Client: One leucine of this target sits where side chains from both of the binder's helices converge. The target is a BlaI/MecI/CopY family transcriptional regulator from Actinomycetota, and the design is a 78-residue minibinder.

Target sequence: MSAMSPLQGDLQVQVMAVMWRRDEATVDDVRQGLPPRYRGAYTTVQTVLNRLVERGLLKRRKAGKLVQYRAAISEATYVASTVEHALAGASSGARDAVLAQLLGSMDDDQVDELRRLRKDLDEKRR

Starting design: MTEEEMLRKVLRIKRSARAAIRLLEREVREAERRGEDPEDVQALKRALNLQEVKLAVADQLEAAIRQSLREEEARRGQ

Here is the predicted structure of the unmutated complex.
């Protein structure tokens, strides 16, 4: 059966994005935080949340009648693991090309950018 | 860019990101202590998160570059 696949990331990606913005969330909290295109049935979202707990990306606890979920790892840790995985799977030549490209695109003068951010905030604090 | 040059660049990136993280952590604490506008605090937290992602990615790049250097050294020693 041909299904219309989303052109963007899968439901797991969208659920984790919601979870990284919150301390804790119920299934309905997550559903309400999802983009409308991904806002699935309660049981579909619940299944995804429980699979993310099994994978170690979330933790859950019972709070009265409801299960509360929270992120078990930071977004930084998750992104780093995906980069590690992609590099480990690449041929030596592809790995070298990706390394060069990523290093060429990374800004190495962050102090000046942060000084500008702090100056802007100081002006607001007056 | 040689692998040694890549390593030097990634180490510079890590140093810069660590300095940025220290600054932003201080700014977030100060902004929370002062009870500043939640939108301003959130902007600082997003900037902090970006630097944490950058550092974590740079750690992975460093590991990959060092592995490539080890492989090249082993090949040359034959």
């Amino acid at each position: 059966m041909s299904a219309m696949s989303p052109l963007q990331g899968d439901l797991q990606v969208q659920v984790m994005a919601v979870m990284w913005r919150r301390d804790e969330a119920t299934v309905d909290d997550v559903r309400q935080g999802l983009p409308p295109r991904y806002r699935g049935a309660y049981t579909t979202v619940q299944t995804v949340l429980n699979r993310l707990v099994e994978r170690g990306l979330l933790k859950r606890r019972k709070a009265g009648k409801l299960v509360q979920y929270r992120a078990a790892i930071s977004e930084a840790t998750y992104v780093a693991s995906t980069v590690e995985h992609a590099l480990a799977g690449a041929s030596s030549g592809a790995r070298d090309a990706v390394l060069a490209q990523l290093l060429g695109s990374m800004d190495d003068d962050q102090v000046d950018e942060l000084r500008r951010l702090r100056k802007d905030l100081d002006e607001k604090r007056r | 860019m040689t692998e040694e040059e890549m390593l030097r660049k990634v180490l510079r990136i890590k140093r810069s990101a660590r300095a940025a993280i220290r600054l932003l952590e201080r700014e977030v604490r100060e902004a929370e202590r002062r009870g500043e506008d939640p939108e301003d605090v959130q902007a600082l937290k997003r900037a902090l998160n970006l630097q944490e992602v950058k550092l974590a990615v740079a750690d992975q790049l460093e590991a990959a570059i060092r592995q490539s250097l080890r492989e090249e050294e082993a090949r040359r020693g034959q």

How do they fit together?

Consultant: That leucine is the target's L103, part of a hydrophobic surface that includes L99 and M106. The binder lays two helices against the target, with salt bridges toward either end. Every structure and binding effect discussed here is predicted by computation, and none is measured in a laboratory.

Client: With the starting design as the running best, what does V57->N + E71->P do?

Consultant: It makes a poorer predicted binder. In the binder's second helix, V57 rests on the target's V83, and E71 forms a salt bridge with the target's R95. The mutant cannot be placed reliably on the target. Asparagine brings a polar amide to a greasy contact, while proline removes the charge and tends to break helices, so either could be responsible.

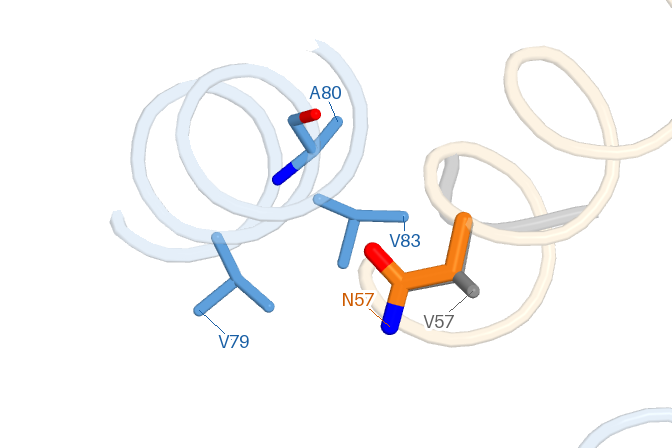
V57->N is shown with the old side chain gray, the new one orange, and target residues V79, A80 and V83 blue. The close-ups each come from a single predicted structure, whose polar contacts are dashed; the text follows the consensus of the predictions, so the two can differ.

Client: What about M6->K alone?

Consultant: This mutant is a poorer predicted binder than the running best. M6, in the binder's first helix, lies against the target's A100 and L103, and with lysine there the bound arrangement becomes uncertain. Both side chains are long and flexible, but lysine ends in a charge, which probably suits this nonpolar patch badly.

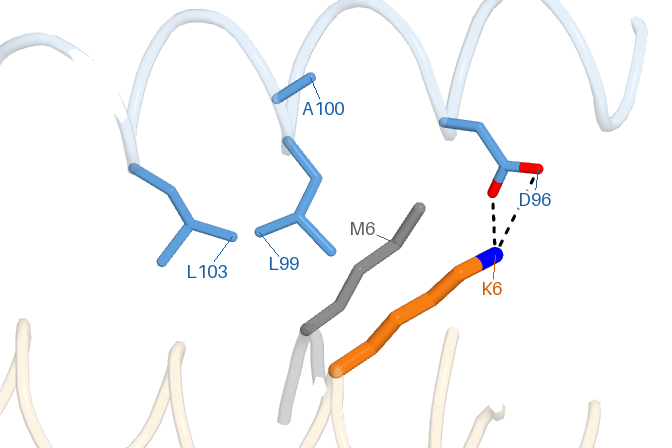
M6->K is shown beside target residues D96, L99, A100 and L103.

Client: How does R34->P fare?

Consultant: Predicted binding is about the same, so the starting design stays. The binder's R34, late in the first helix, sits near the like charge of the target's R125. Proline makes no lasting target contact, and the salt bridge from the binder's E36 to R125 disappears too. Losing a repulsion and an attraction together may roughly cancel.

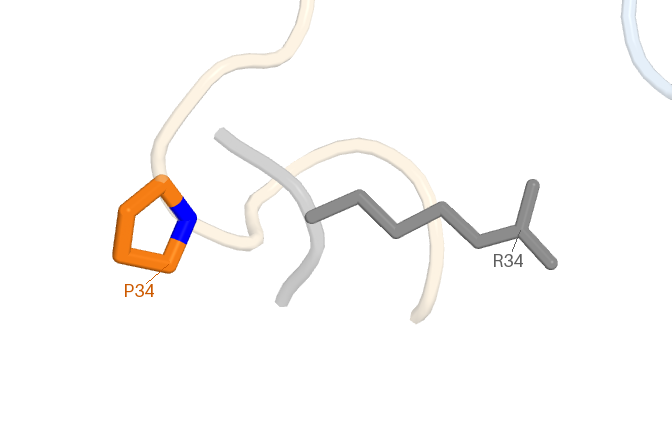
R34->P is shown with no target residue close enough to draw.

Client: And E36->W + D40->H?

Consultant: The result is a poorer predicted binder. E36, in the binder's loop, pairs with the target's R125, and D40, in the second helix, pairs with the target's K124. The mutant has no dependable placement. Removing both acids beside this basic patch is a plausible cause, though their separate costs are unknown.

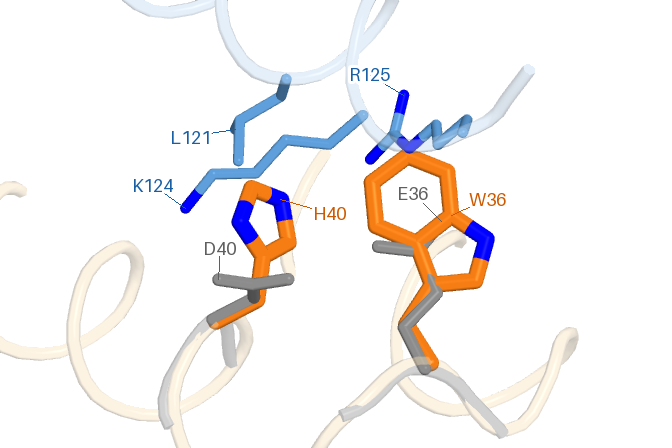
E36->W + D40->H is overlaid on the earlier complex near target residues L121, K124 and R125.

Client: What happens with K9->G + E27->L?

Consultant: That pair gives a poorer predicted binder. From the binder's first helix, K9 leans on the target's L103 and E27 forms a salt bridge with the target's R125. The mutant's contacts cannot be trusted, but glycine offers no side chain and may loosen the helix, while leucine cannot supply the charge that attracts arginine.

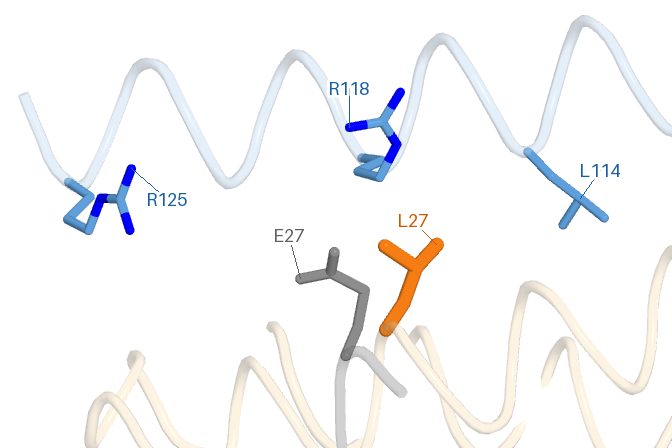
E27->L is shown with target residues L114, R118 and R125.

Client: How about V10->R + R12->V?

Consultant: It is a poorer predicted binder, with no clear way of sitting on the target. Both positions are in the binder's first helix, where V10 touches the target's L103 and R12 has no regular partner. Pushing a large, charged arginine toward that leucine seems the likelier problem, although the pair does not isolate it.

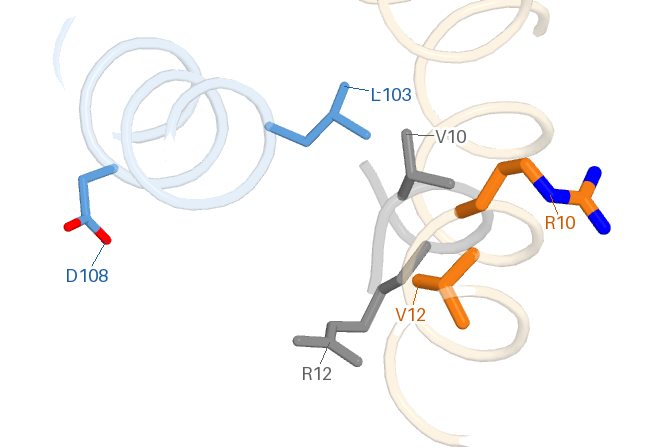
V10->R + R12->V is shown with target residues L103 and D108.

Client: What comes of K9->R + Q60->D?

Consultant: A poorer predicted binder comes of it. The binder's K9 lies along the target's L103, and its second-helix Q60 meets the target's A80 and E84. Where the mutant sits is unresolved. Arginine preserves the charge at position 9, whereas aspartate shortens position 60 and could be repelled by E84.

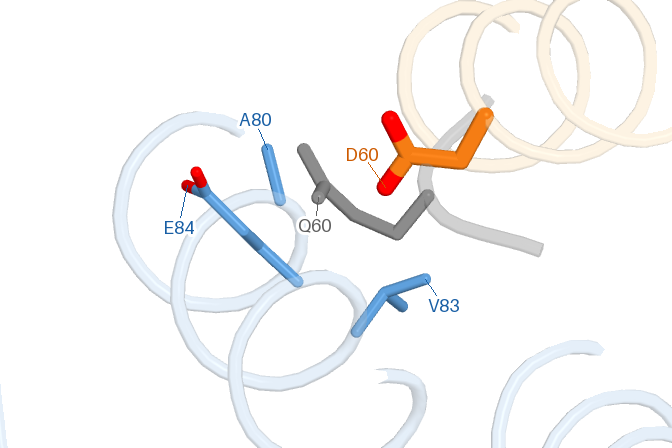
Q60->D is shown beside target residues A80, V83 and E84.

Client: What does A20->I + R46->D do?

Consultant: This mutant is a far better predicted binder and becomes the running best. In the binder's first helix, A20 reaches only the target's L114, while isoleucine extends across E113, L114 and L117. In the second helix, R46 has no stable partner, while aspartate forms a salt bridge with the target's R21. The bridge from the binder's D40 to the target's K124 is lost. Fuller hydrophobic packing and the new charge pair probably outweigh that loss, but neither substitution can take sole credit. Both carry forward.

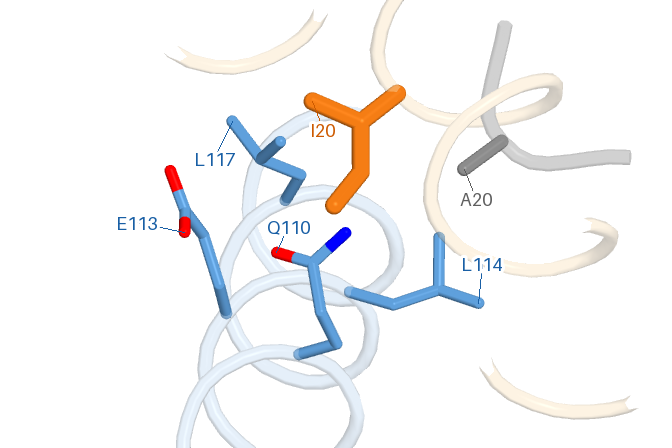
A20->I is shown with target residues Q110, E113, L114 and L117.

Client: On that background, how is M6->V + E52->L?

Consultant: It is a far poorer predicted binder. The binder's M6 now nestles among the target's L99, A100 and L103, while its second-helix E52 only grazes the target's A76. No convincing complex emerges for the mutant. Valine is shorter than methionine and may fail to reach the leucines, though position 52 could also contribute.

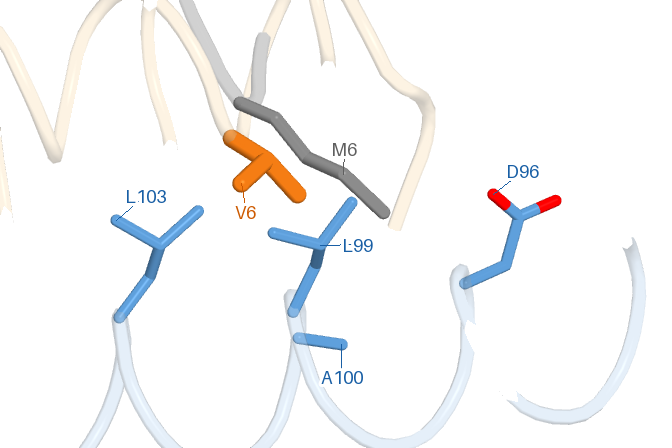
M6->V is overlaid on the earlier complex near target residues D96, L99, A100 and L103.

Client: And M6->F by itself?

Consultant: Phenylalanine makes a far poorer predicted binder. Methionine's fit against the target's L99, A100 and L103 gives way to an uncertain arrangement. Since this is the only substitution, hydrophobicity alone appears insufficient here. A rigid ring probably cannot follow the surface as a slender, flexible chain does.

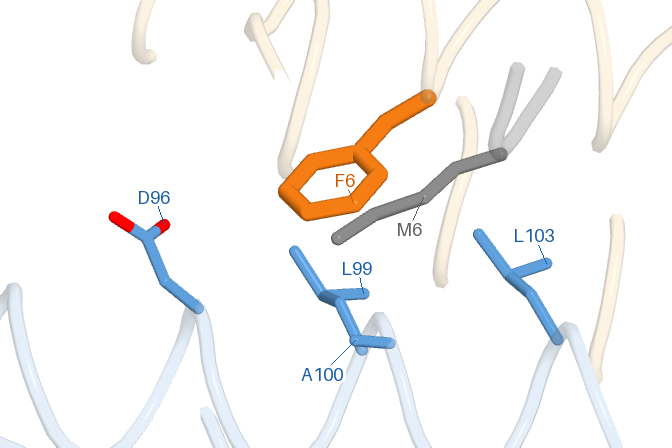
M6->F is shown beside target residues D96, L99, A100 and L103.

Client: What about K9->V + I20->S?

Consultant: Compared with the running best, it is a far poorer predicted binder. The binder's K9 contacts the target's L103 and D107, and its I20 covers the target's E113, L114 and L117. The mutant has no reliable placement. Valine lacks lysine's reach and charge, and small, polar serine would be expected to give up much of isoleucine's packing.

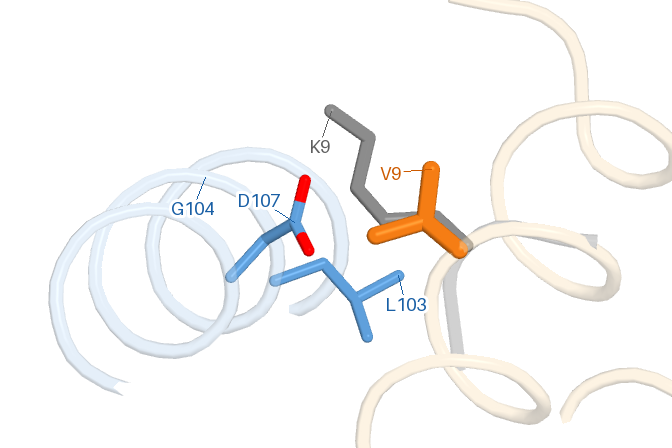
K9->V is overlaid on the earlier complex near target residues L103, G104 and D107.

Client: How does V53->H turn out?

Consultant: It turns out a far poorer predicted binder. V53, in the middle of the binder's second helix, fits against the target's E75, A76 and V79. With histidine, the binder's position is in doubt. The larger, more polar ring may not fit where these helices approach closely.

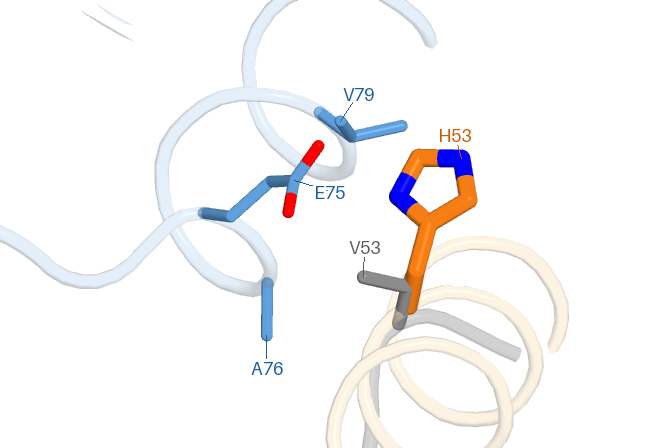
V53->H is overlaid on the earlier complex near target residues E75, A76 and V79.

Client: What is the effect of M6->F + Q51->T?

Consultant: The mutant is a far poorer predicted binder, without a trustworthy bound structure. Besides replacing the methionine that meets the target's L99, A100 and L103, it removes a second-helix glutamine that hydrogen-bonds to the target's Q110. Phenylalanine is already very costly alone, so all we learn about threonine is that it does not rescue it.

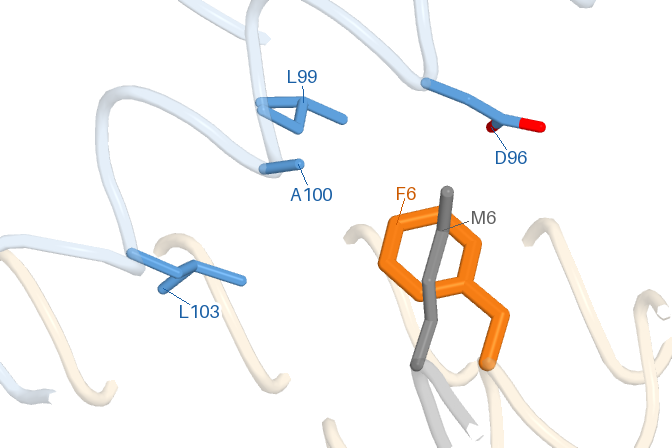
M6->F is shown with target residues D96, L99, A100 and L103.

Client: And D40->I + L50->R?

Consultant: That is a better predicted binder, and both substitutions join the running best. The binder's D40 has no steady partner by this point, whereas isoleucine lies against the target's L121, K124 and R125. Lysine and arginine have long hydrocarbon stems, so a basic patch can also accept nonpolar packing. Position 50, in the same binder helix, has no persistent target contact before or after.

Elsewhere, the binder's A47 and K54 gain contacts with the target's L117 and M106, respectively, while its S68 loses a hydrogen bond to the target's R95. The contacts point toward isoleucine as the contributor, but an indirect effect of arginine remains possible.

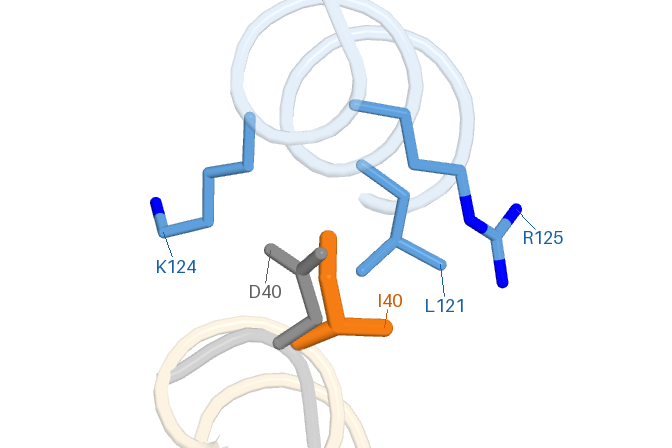
D40->I is shown near target residues L121, K124 and R125, with the old binder overlaid on the new complex.

Client: What does V53->I + L61->W give?

Consultant: It gives a far poorer predicted binder. From the binder's second helix, V53 meets the target's E75, A76 and V79, and L61 sits among the target's L99, L102 and L103. The mutant finds no well-defined fit. Both substitutions stay hydrophobic but add bulk, especially tryptophan, so crowding is a reasonable guess.

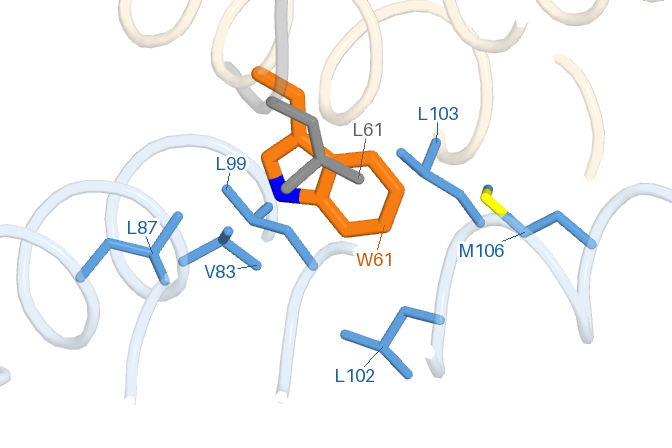
L61->W is shown with target residues V83, L87, L99, L102, L103 and M106.

Client: How about M6->H + D46->E?

Consultant: This pair is a far poorer predicted binder. The binder's M6 touches the target's A100 and L103, while histidine keeps only L103. Glutamate at position 46 still touches the target's R21 but lacks aspartate's salt bridge, suggesting that length matters as well as charge. The binder's K54 and I65 also lose their respective contacts with the target's M106 and L99, so the disturbance seems to spread.

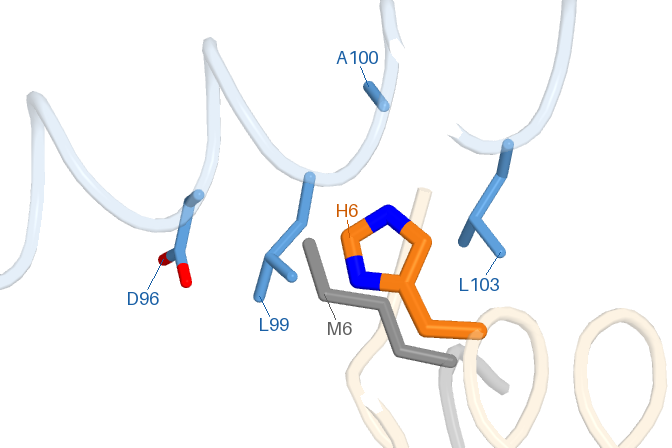
M6->H is shown beside target residues D96, L99, A100 and L103.

Client: What about V53->F?

Consultant: It leaves a far poorer predicted binder. Valine's contacts with the target's E75, A76 and V79 have no credible counterpart in the mutant, whose placement is unsettled. Since nonpolar phenylalanine and polar histidine both fare badly here, size looks like the shared problem.

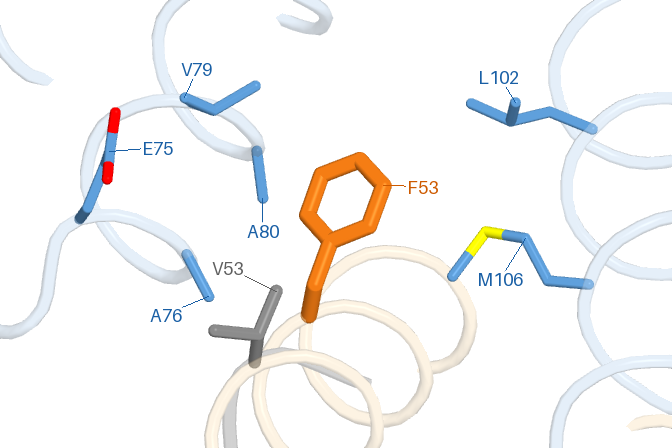
V53->F is shown with target residues E75, A76, V79, A80, L102 and M106.

Client: And I20->A + Q60->E?

Consultant: Together they make a far poorer predicted binder. In the running best, I20 rests on the target's Q110 and L114, and Q60 on the target's A80 and E84. The mutant cannot be positioned with confidence. Returning to alanine probably sacrifices packing, and glutamate would put a negative charge beside E84, but these effects cannot be separated.

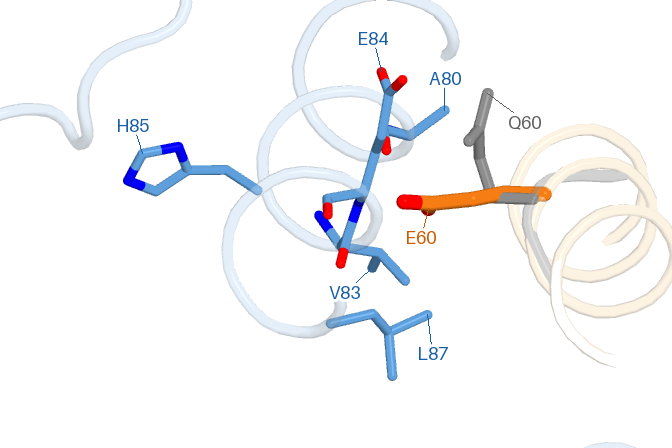
Q60->E is overlaid on the earlier complex near target residues A80, V83, E84, H85 and L87.

Client: What does E3->L do?

Consultant: It yields a better predicted binder, which becomes the running best. E3, early in the binder's first helix, lies near another acid, the target's D96. Leucine only brushes D96, so relief of repulsion is a likelier explanation than added packing. The binder's K9 also gains hydrogen bonds to the target's backbone at L103 and M106, plus contact with D108, while the binder's V57 loses touch with M106.

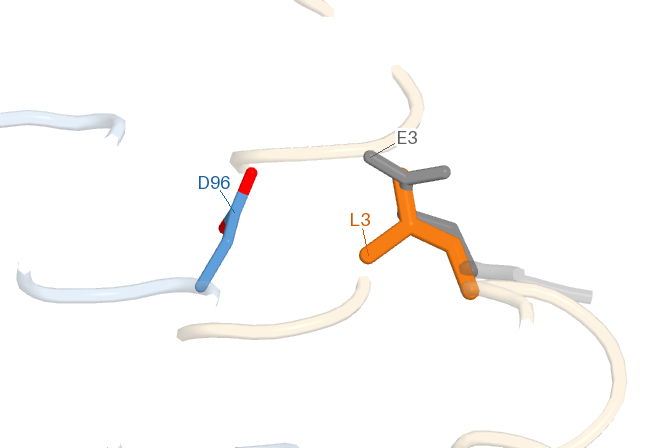
E3->L is shown beside target residue D96.

Client: Which design comes out best overall?

Consultant: The one carrying E3->L + A20->I + D40->I + R46->D + L50->R. It is a far better predicted binder than the start, and its interface is modelled with confidence.

Final design: MTLEEMLRKVLRIKRSARAIIRLLEREVREAERRGEDPEIVQALKDALNRQEVKLAVADQLEAAIRQSLREEEARRGQ

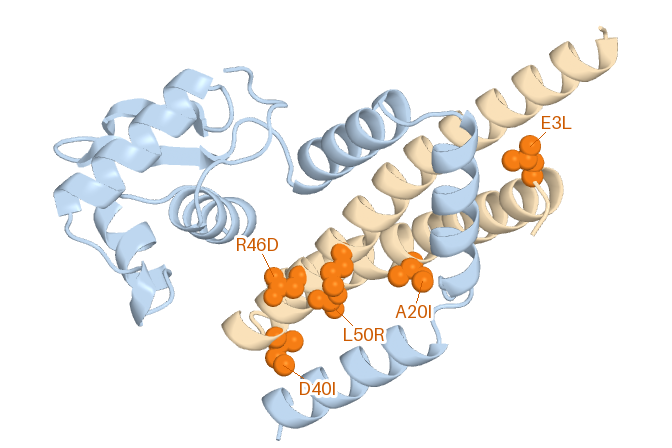
The whole final complex is shown with the target pale blue, the binder pale orange, and side chains that differ from the start as orange spheres.

Client: So what does this target want from a binder?

Consultant: The predictions favor a closely fitted hydrophobic core. The binder's M6, V10, L61, A64 and I65 cover the target's L99 and L103, while its V53, A56 and V57 follow the target's A76, V79 and V83. Single substitutions give the clearest support for flexible methionine at position 6 and compact valine at 53. Paired substitutions suggest isoleucine at 20, against the target's L114, and at 40, against the target's K124 and R125.

Around that core, the favored design places D46 opposite the target's R21, keeps E36 and E71 paired with the target's R125 and R95, and has uncharged residues at binder positions 3 and 60, near the target's D96 and E84. The predictions argue against lysine or a ring at position 6, rings at 53, and acids facing the target's acids. More tentatively, they also disfavor polar residues at binder positions 10, 20 and 57, and extra bulk at 61.